# Fitting a nanobody to a bacterial cupin

The surface this nanobody covers is a largely hydrophobic stretch of β-strands, bordered by proline-rich loops and the start of the target chain. It belongs to a bacterial cupin domain-containing protein.

Target sequence: MKAAGVSLVTQTLTLESVPFPIPGATPDGVMATLVNVDGDRGIVTTIIHIAPGARIPAHYHDDGAEAHYVIEGDFINGGQTLGPGAFVTHPKGVVHGPHESKTGCKILTLQTAYVDPANPDFHIAE

Starting nanobody: QVQLVESGGGLVQAGGSLRLSCAASGFTPGFLLMRWYRQAPGKEREWVAAIWNSISNKYYADSVKGRFTISRDNAKNTVYLQMNSLKPEDTAVYYCNVLDFRNWWSADSYWGQGTQVTVSA

All structures and binding changes here are computed, with none measured at the bench. Numbering runs sequentially along each chain rather than following an antibody scheme. Each mutant is built on, and compared with, the best design so far, called the baseline.

## 1. S54F/Y59H

Should the binder carry S54F/Y59H, its predicted affinity falls sharply. In CDR2, S54 only grazes target L34, while Y59 rests against target M1, K2 and A3. Histidine may cover that segment less well, or phenylalanine may crowd position 54, but the mutant has no reliable pose to check.

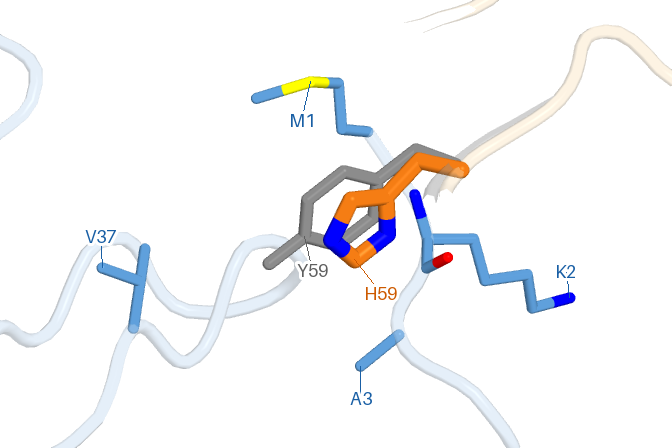
Y59H overlaid on the baseline pose, with the old side chain gray, the new one orange and target M1, K2, A3 and V37 blue. These views use one predicted model apiece and draw its polar contacts as dashes; the text counts only contacts that most of the models share.

## 2. S54G/N103F

So, S54G/N103F versus the baseline: the mutant is predicted to bind far more weakly, with no settled placement. CDR3's N103 lies against target F20 and hydrogen-bonds to the backbone of target P21. A phenyl ring cannot make such a bond, and glycine may also loosen CDR2.

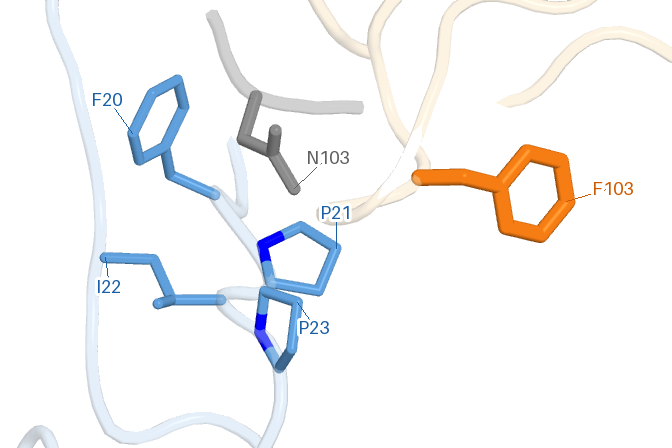
N103F overlaid on the baseline pose, near target F20, P21, I22 and P23.

## 3. F31H/S54L

With F31H/S54L, modelled engagement with the target fades, and the pose becomes uncertain. CDR1's F31 occupies a patch formed by target V18, F20, A32, T33 and L34. Histidine keeps a ring but adds polarity, probably a poor match for this greasy surface, though the bulkier L54 may contribute.

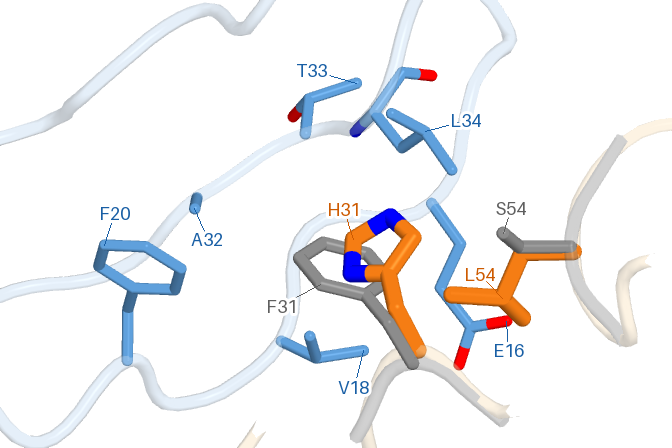
F31H/S54L overlaid on the baseline pose, near target V18, F20, A32 and L34.

## 4. L32Y/D100Q/A107S

Swap in L32Y/D100Q/A107S and the nanobody ends up a much stronger predicted binder, making this the new baseline. Positions 32 and 100 have no steady target contact before or after, and S107 touches target P117 more lightly than alanine does.

The new contacts arise in CDR2: I55 reaches target L15 and V35, and K58 forms a backbone hydrogen bond with target A4. Meanwhile, CDR3's W104 leaves target Q111. The substitutions may act indirectly through loop shape, but their own contacts do not explain the gain.

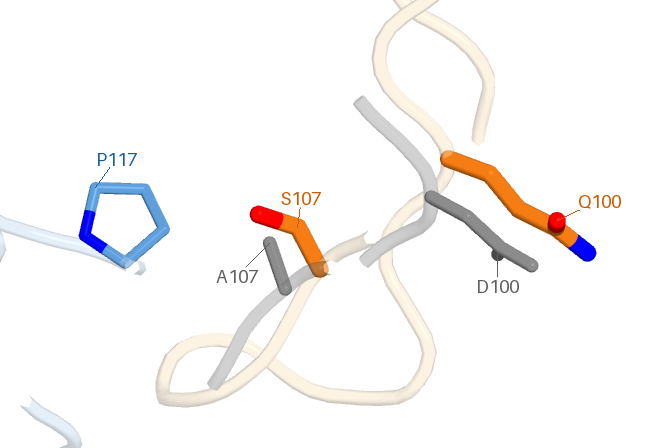
A107S and D100Q, shown with target P117.

## 5. S56N/K58I

Evaluating S56N/K58I shows that the pair helps predicted binding, and both substitutions join the baseline. Position 56 skims target L8 either way. I58 keeps the backbone bond to target A4 and now also nestles against that residue, as does the binder's Y60. A branched hydrocarbon plausibly suits alanine better than charged lysine does, although neither substitution is tested alone.

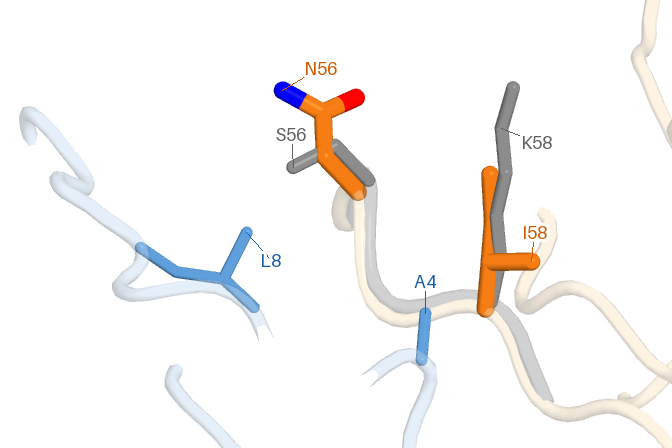
S56N/K58I beside target A4 and L8.

## 6. I55T/N57F

Should the binder carry I55T/N57F, its affinity is expected to drop steeply, and no dependable pose emerges. In the baseline's CDR2, I55 covers target L15, L34, V35 and N36. N57 leans on target L8 and hydrogen-bonds to target N36 and the V37 backbone. Threonine offers less hydrophobic surface and phenylalanine lacks the amide, so either could be costly.

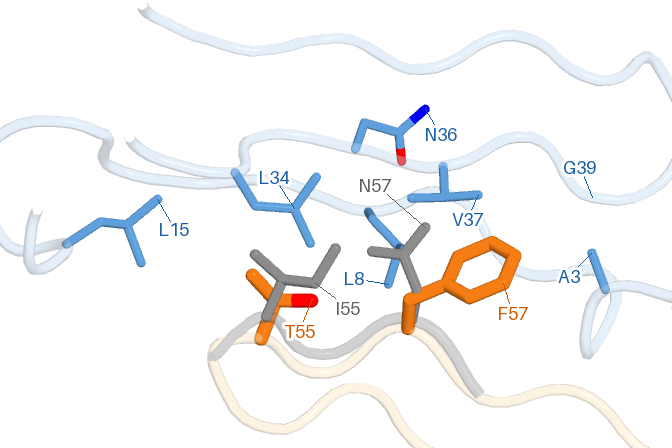
I55T/N57F overlaid on the baseline pose, near target L8, L15, L34, N36 and V37.

## 7. F31A/A50P/N57G

F31A/A50P/N57G versus the baseline: computed binding is far weaker, with no clear docking position. Alanine strips away F31's ring, and glycine removes N57's amide. A50 scarcely meets target M1, but proline there could distort the base of CDR2.

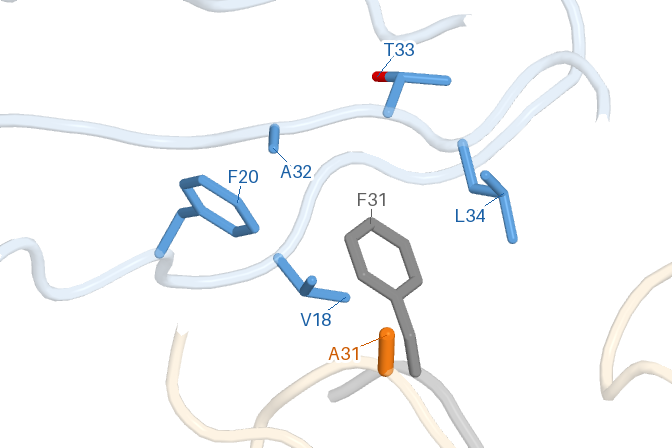
F31A overlaid on the baseline pose, near target V18, F20, A32, T33 and L34.

## 8. W52L/W105L

The W52L/W105L mutant's predicted engagement fades dramatically, leaving its pose unresolved. CDR2's W52 sits on target L34 and V37. CDR3's W105 contacts target H61, P120, D121 and F122, and hydrogen-bonds to the D121 backbone. Leucine is hydrophobic too, so the loss suggests that at least one site needs tryptophan's breadth or its ring NH.

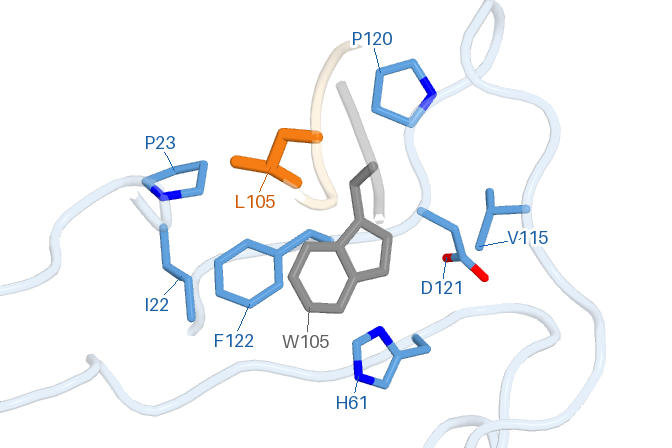
W105L overlaid on the baseline pose, near target H61, P120, D121 and F122.

## 9. F31Q/I58W

Swap in F31Q/I58W and the modelled binder ends up much weaker, without a trustworthy pose. Glutamine brings a polar amide to F31's hydrophobic patch, while tryptophan may be too large beside target A4. Replacing F31 again accompanies a loss, though always alongside other substitutions.

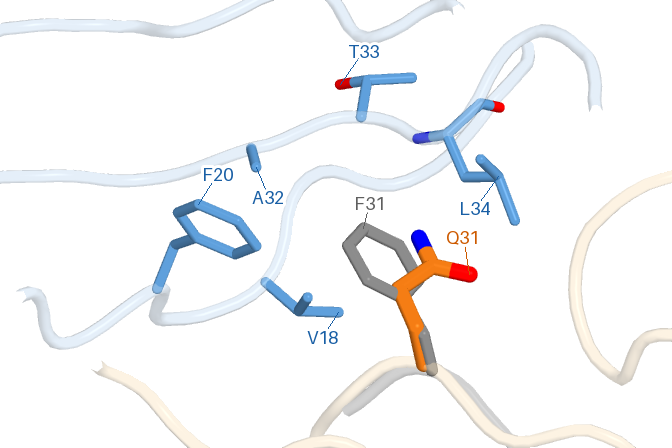
F31Q overlaid on the baseline pose, near target V18, F20, A32, T33 and L34.

## 10. S54G/I55F/N57K

On evaluation, S54G/I55F/N57K hurts predicted binding badly. G54 loses its light touch on the target, F55 trades target L15 for L8, and K57 merely brushes target N36 and V37, without asparagine's hydrogen bonds.

Farther away, the binder's L33 leaves target M1, and the backbone bonds from I58 to target A4 and from Y60 to target K2 disappear. A local misfit in CDR2 seems to loosen the hold on the target's N-terminus.

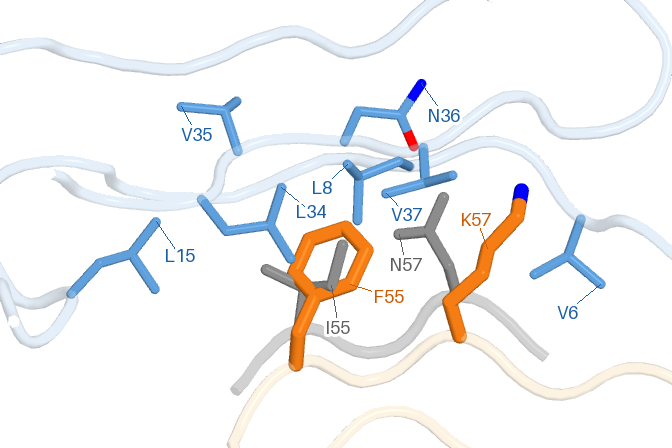
I55F and N57K among target L8, L15, L34, V35, N36 and V37.

## 11. R102D/W104Y

Should the binder carry R102D/W104Y, its computed affinity plunges and its placement becomes unclear. W104 lies against target F20, L34 and V44 and hydrogen-bonds to target T46. Tyrosine's smaller ring and differently placed donor may not manage both jobs. R102D also reverses a charge at the edge of target P19, F20 and P21.

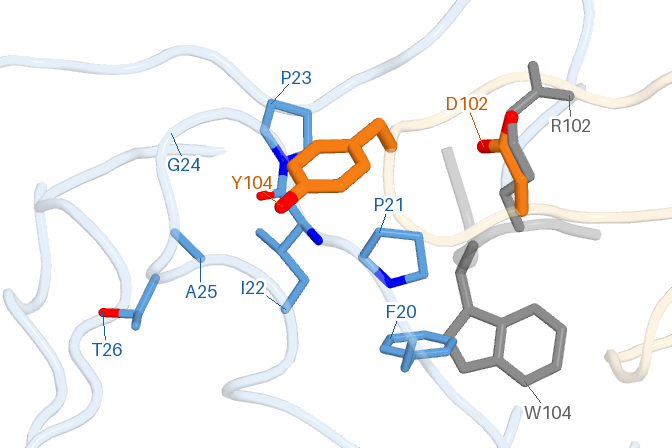
R102D/W104Y overlaid on the baseline pose, near target F20, P21, I22 and P23.

## 12. Y32K/R102K/S106D

So, Y32K/R102K/S106D against the baseline: predicted binding is far weaker, with no convincing pose. Y32 and S106 make no lasting target contact and R102 is only marginally involved, so contacts do not explain this result. The new charges at 32 and 106 might disturb the binder's loops.

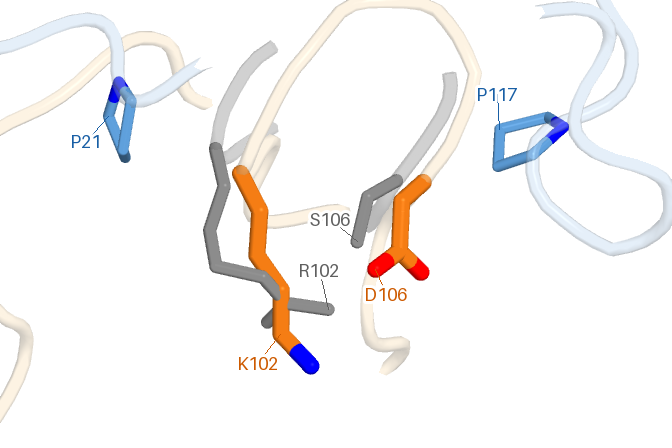
R102K and S106D overlaid on the baseline pose, near target P21 and P117.

## 13. N57S/S107W

With N57S/S107W, engagement is expected to fade. Where S107 touches target P117, tryptophan spreads across target Y114, V115, D116 and P117, and the binder's W104 regains target Q111.

However, the shorter S57 loses the hydrogen bonds to target N36 and V37, I55 leaves target L15, and the backbone bonds to target K2 and A4 vanish. Extra CDR3 contact apparently fails to make up for losses around CDR2.

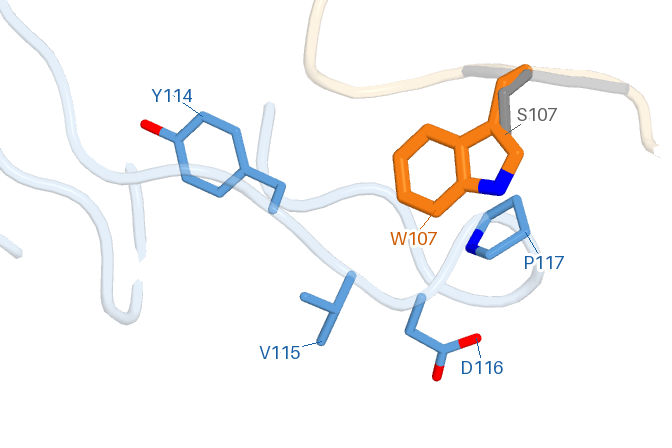
S107W beside target Y114, V115, D116 and P117.

## 14. P29V/S54G/S107I

Swap in P29V/S54G/S107I and the result is a far weaker predicted binder that cannot be placed reliably. In the baseline, P29 meets target V18, S54 grazes target L15 and L34, and S107 rests on target P117. Losing a proline and gaining a glycine could make CDR1 and CDR2 floppier, while isoleucine may fit poorly at 107.

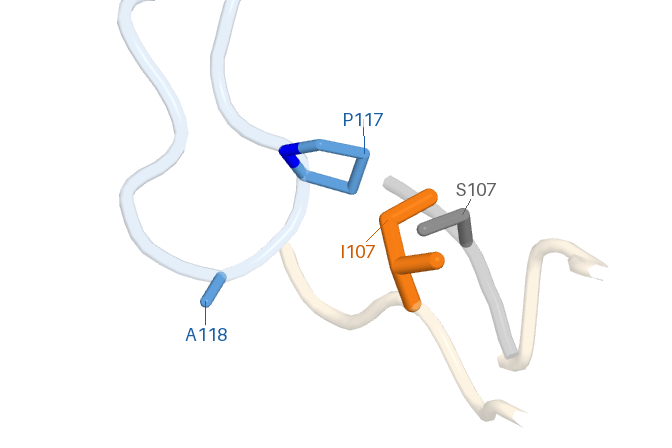
S107I overlaid on the baseline pose, near target P117 and A118.

## 15. N57Y/I58Q/R102I

When evaluated, N57Y/I58Q/R102I severely hurts modelled binding. Y57 fails to reproduce the hydrogen bonds to target N36 and V37, Q58 lets go of target A4, and I102 only skims target F20 and P21. Binder contacts with target M1, L15 and V35 are also lost.

W104 picks up target Q111 and W105 hydrogen-bonds to target H61, but damage around CDR2 again seems to outweigh gains in CDR3.

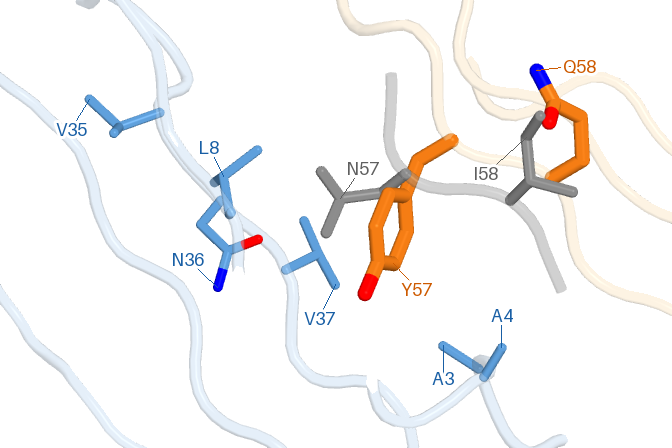
N57Y and I58Q near target A3, A4, L8, N36 and V37.

## 16. G30M/R102V

Should the binder carry G30M/R102V, its predicted affinity rises, and both substitutions are kept. Position 30 just brushes target V18 as either glycine or methionine. V102 settles against target P21, which arginine only grazes. A compact nonpolar side chain plausibly suits the proline ring, though M30 may share the credit.

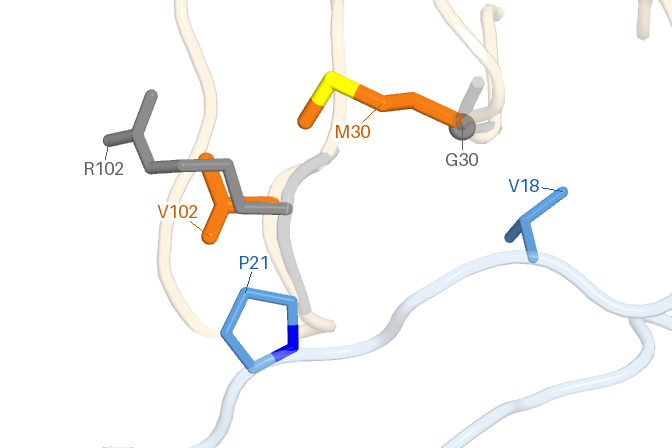
G30M/R102V beside target V18 and P21.

## What this target wants

The best design is mutant 16, which carries G30M/L32Y/S56N/K58I/D100Q/R102V/A107S. It has a confidently modelled interface and is predicted to bind far better than the starting nanobody.

Final sequence: QVQLVESGGGLVQAGGSLRLSCAASGFTPMFYLMRWYRQAPGKEREWVAAIWNSINNIYYADSVKGRFTISRDNAKNTVYLQMNSLKPEDTAVYYCNVLQFVNWWSSDSYWGQGTQVTVSA

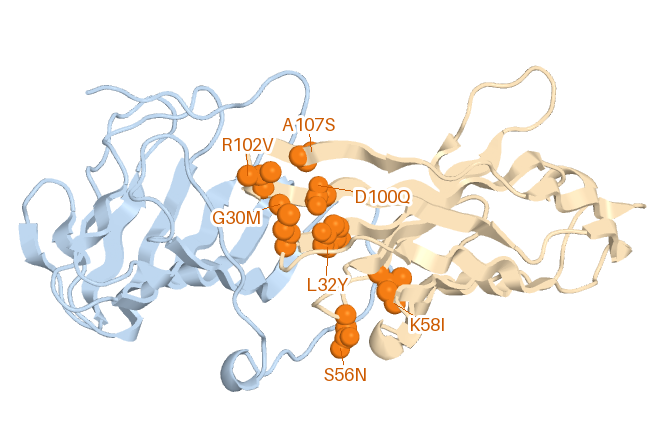
The whole final complex, with the target pale blue, the binder pale orange and side chains that differ from the start as orange spheres.

The predictions favor a hydrophobic core around target F20 and L34, supplied by the binder's aromatic F31, W52 and W104 and its branched I55. Another broad ring, W105, covers target H61 and P120 to F122.

Around that core, they favor well-placed hydrogen bonds: asparagine at 57 for target N36 and V37, and at 103 for the backbone of target P21. Binder residues 58 to 60 run along the target's N-terminus, pairing backbones with it, while framework D62 forms a salt bridge with target K2. At the rim, the preferred design has nonpolar I58 and V102 and a small serine at 107. It also keeps Y32 and Q100, which arrive with the largest gain despite making no steady contact.

Since the substitutions come in groups, these preferences remain inferences. The predictions argue against shrinking the core aromatics or making them polar, replacing N57, putting glycine or a bulky residue at 54, and adding rim contact at the expense of CDR2's hydrogen bonds.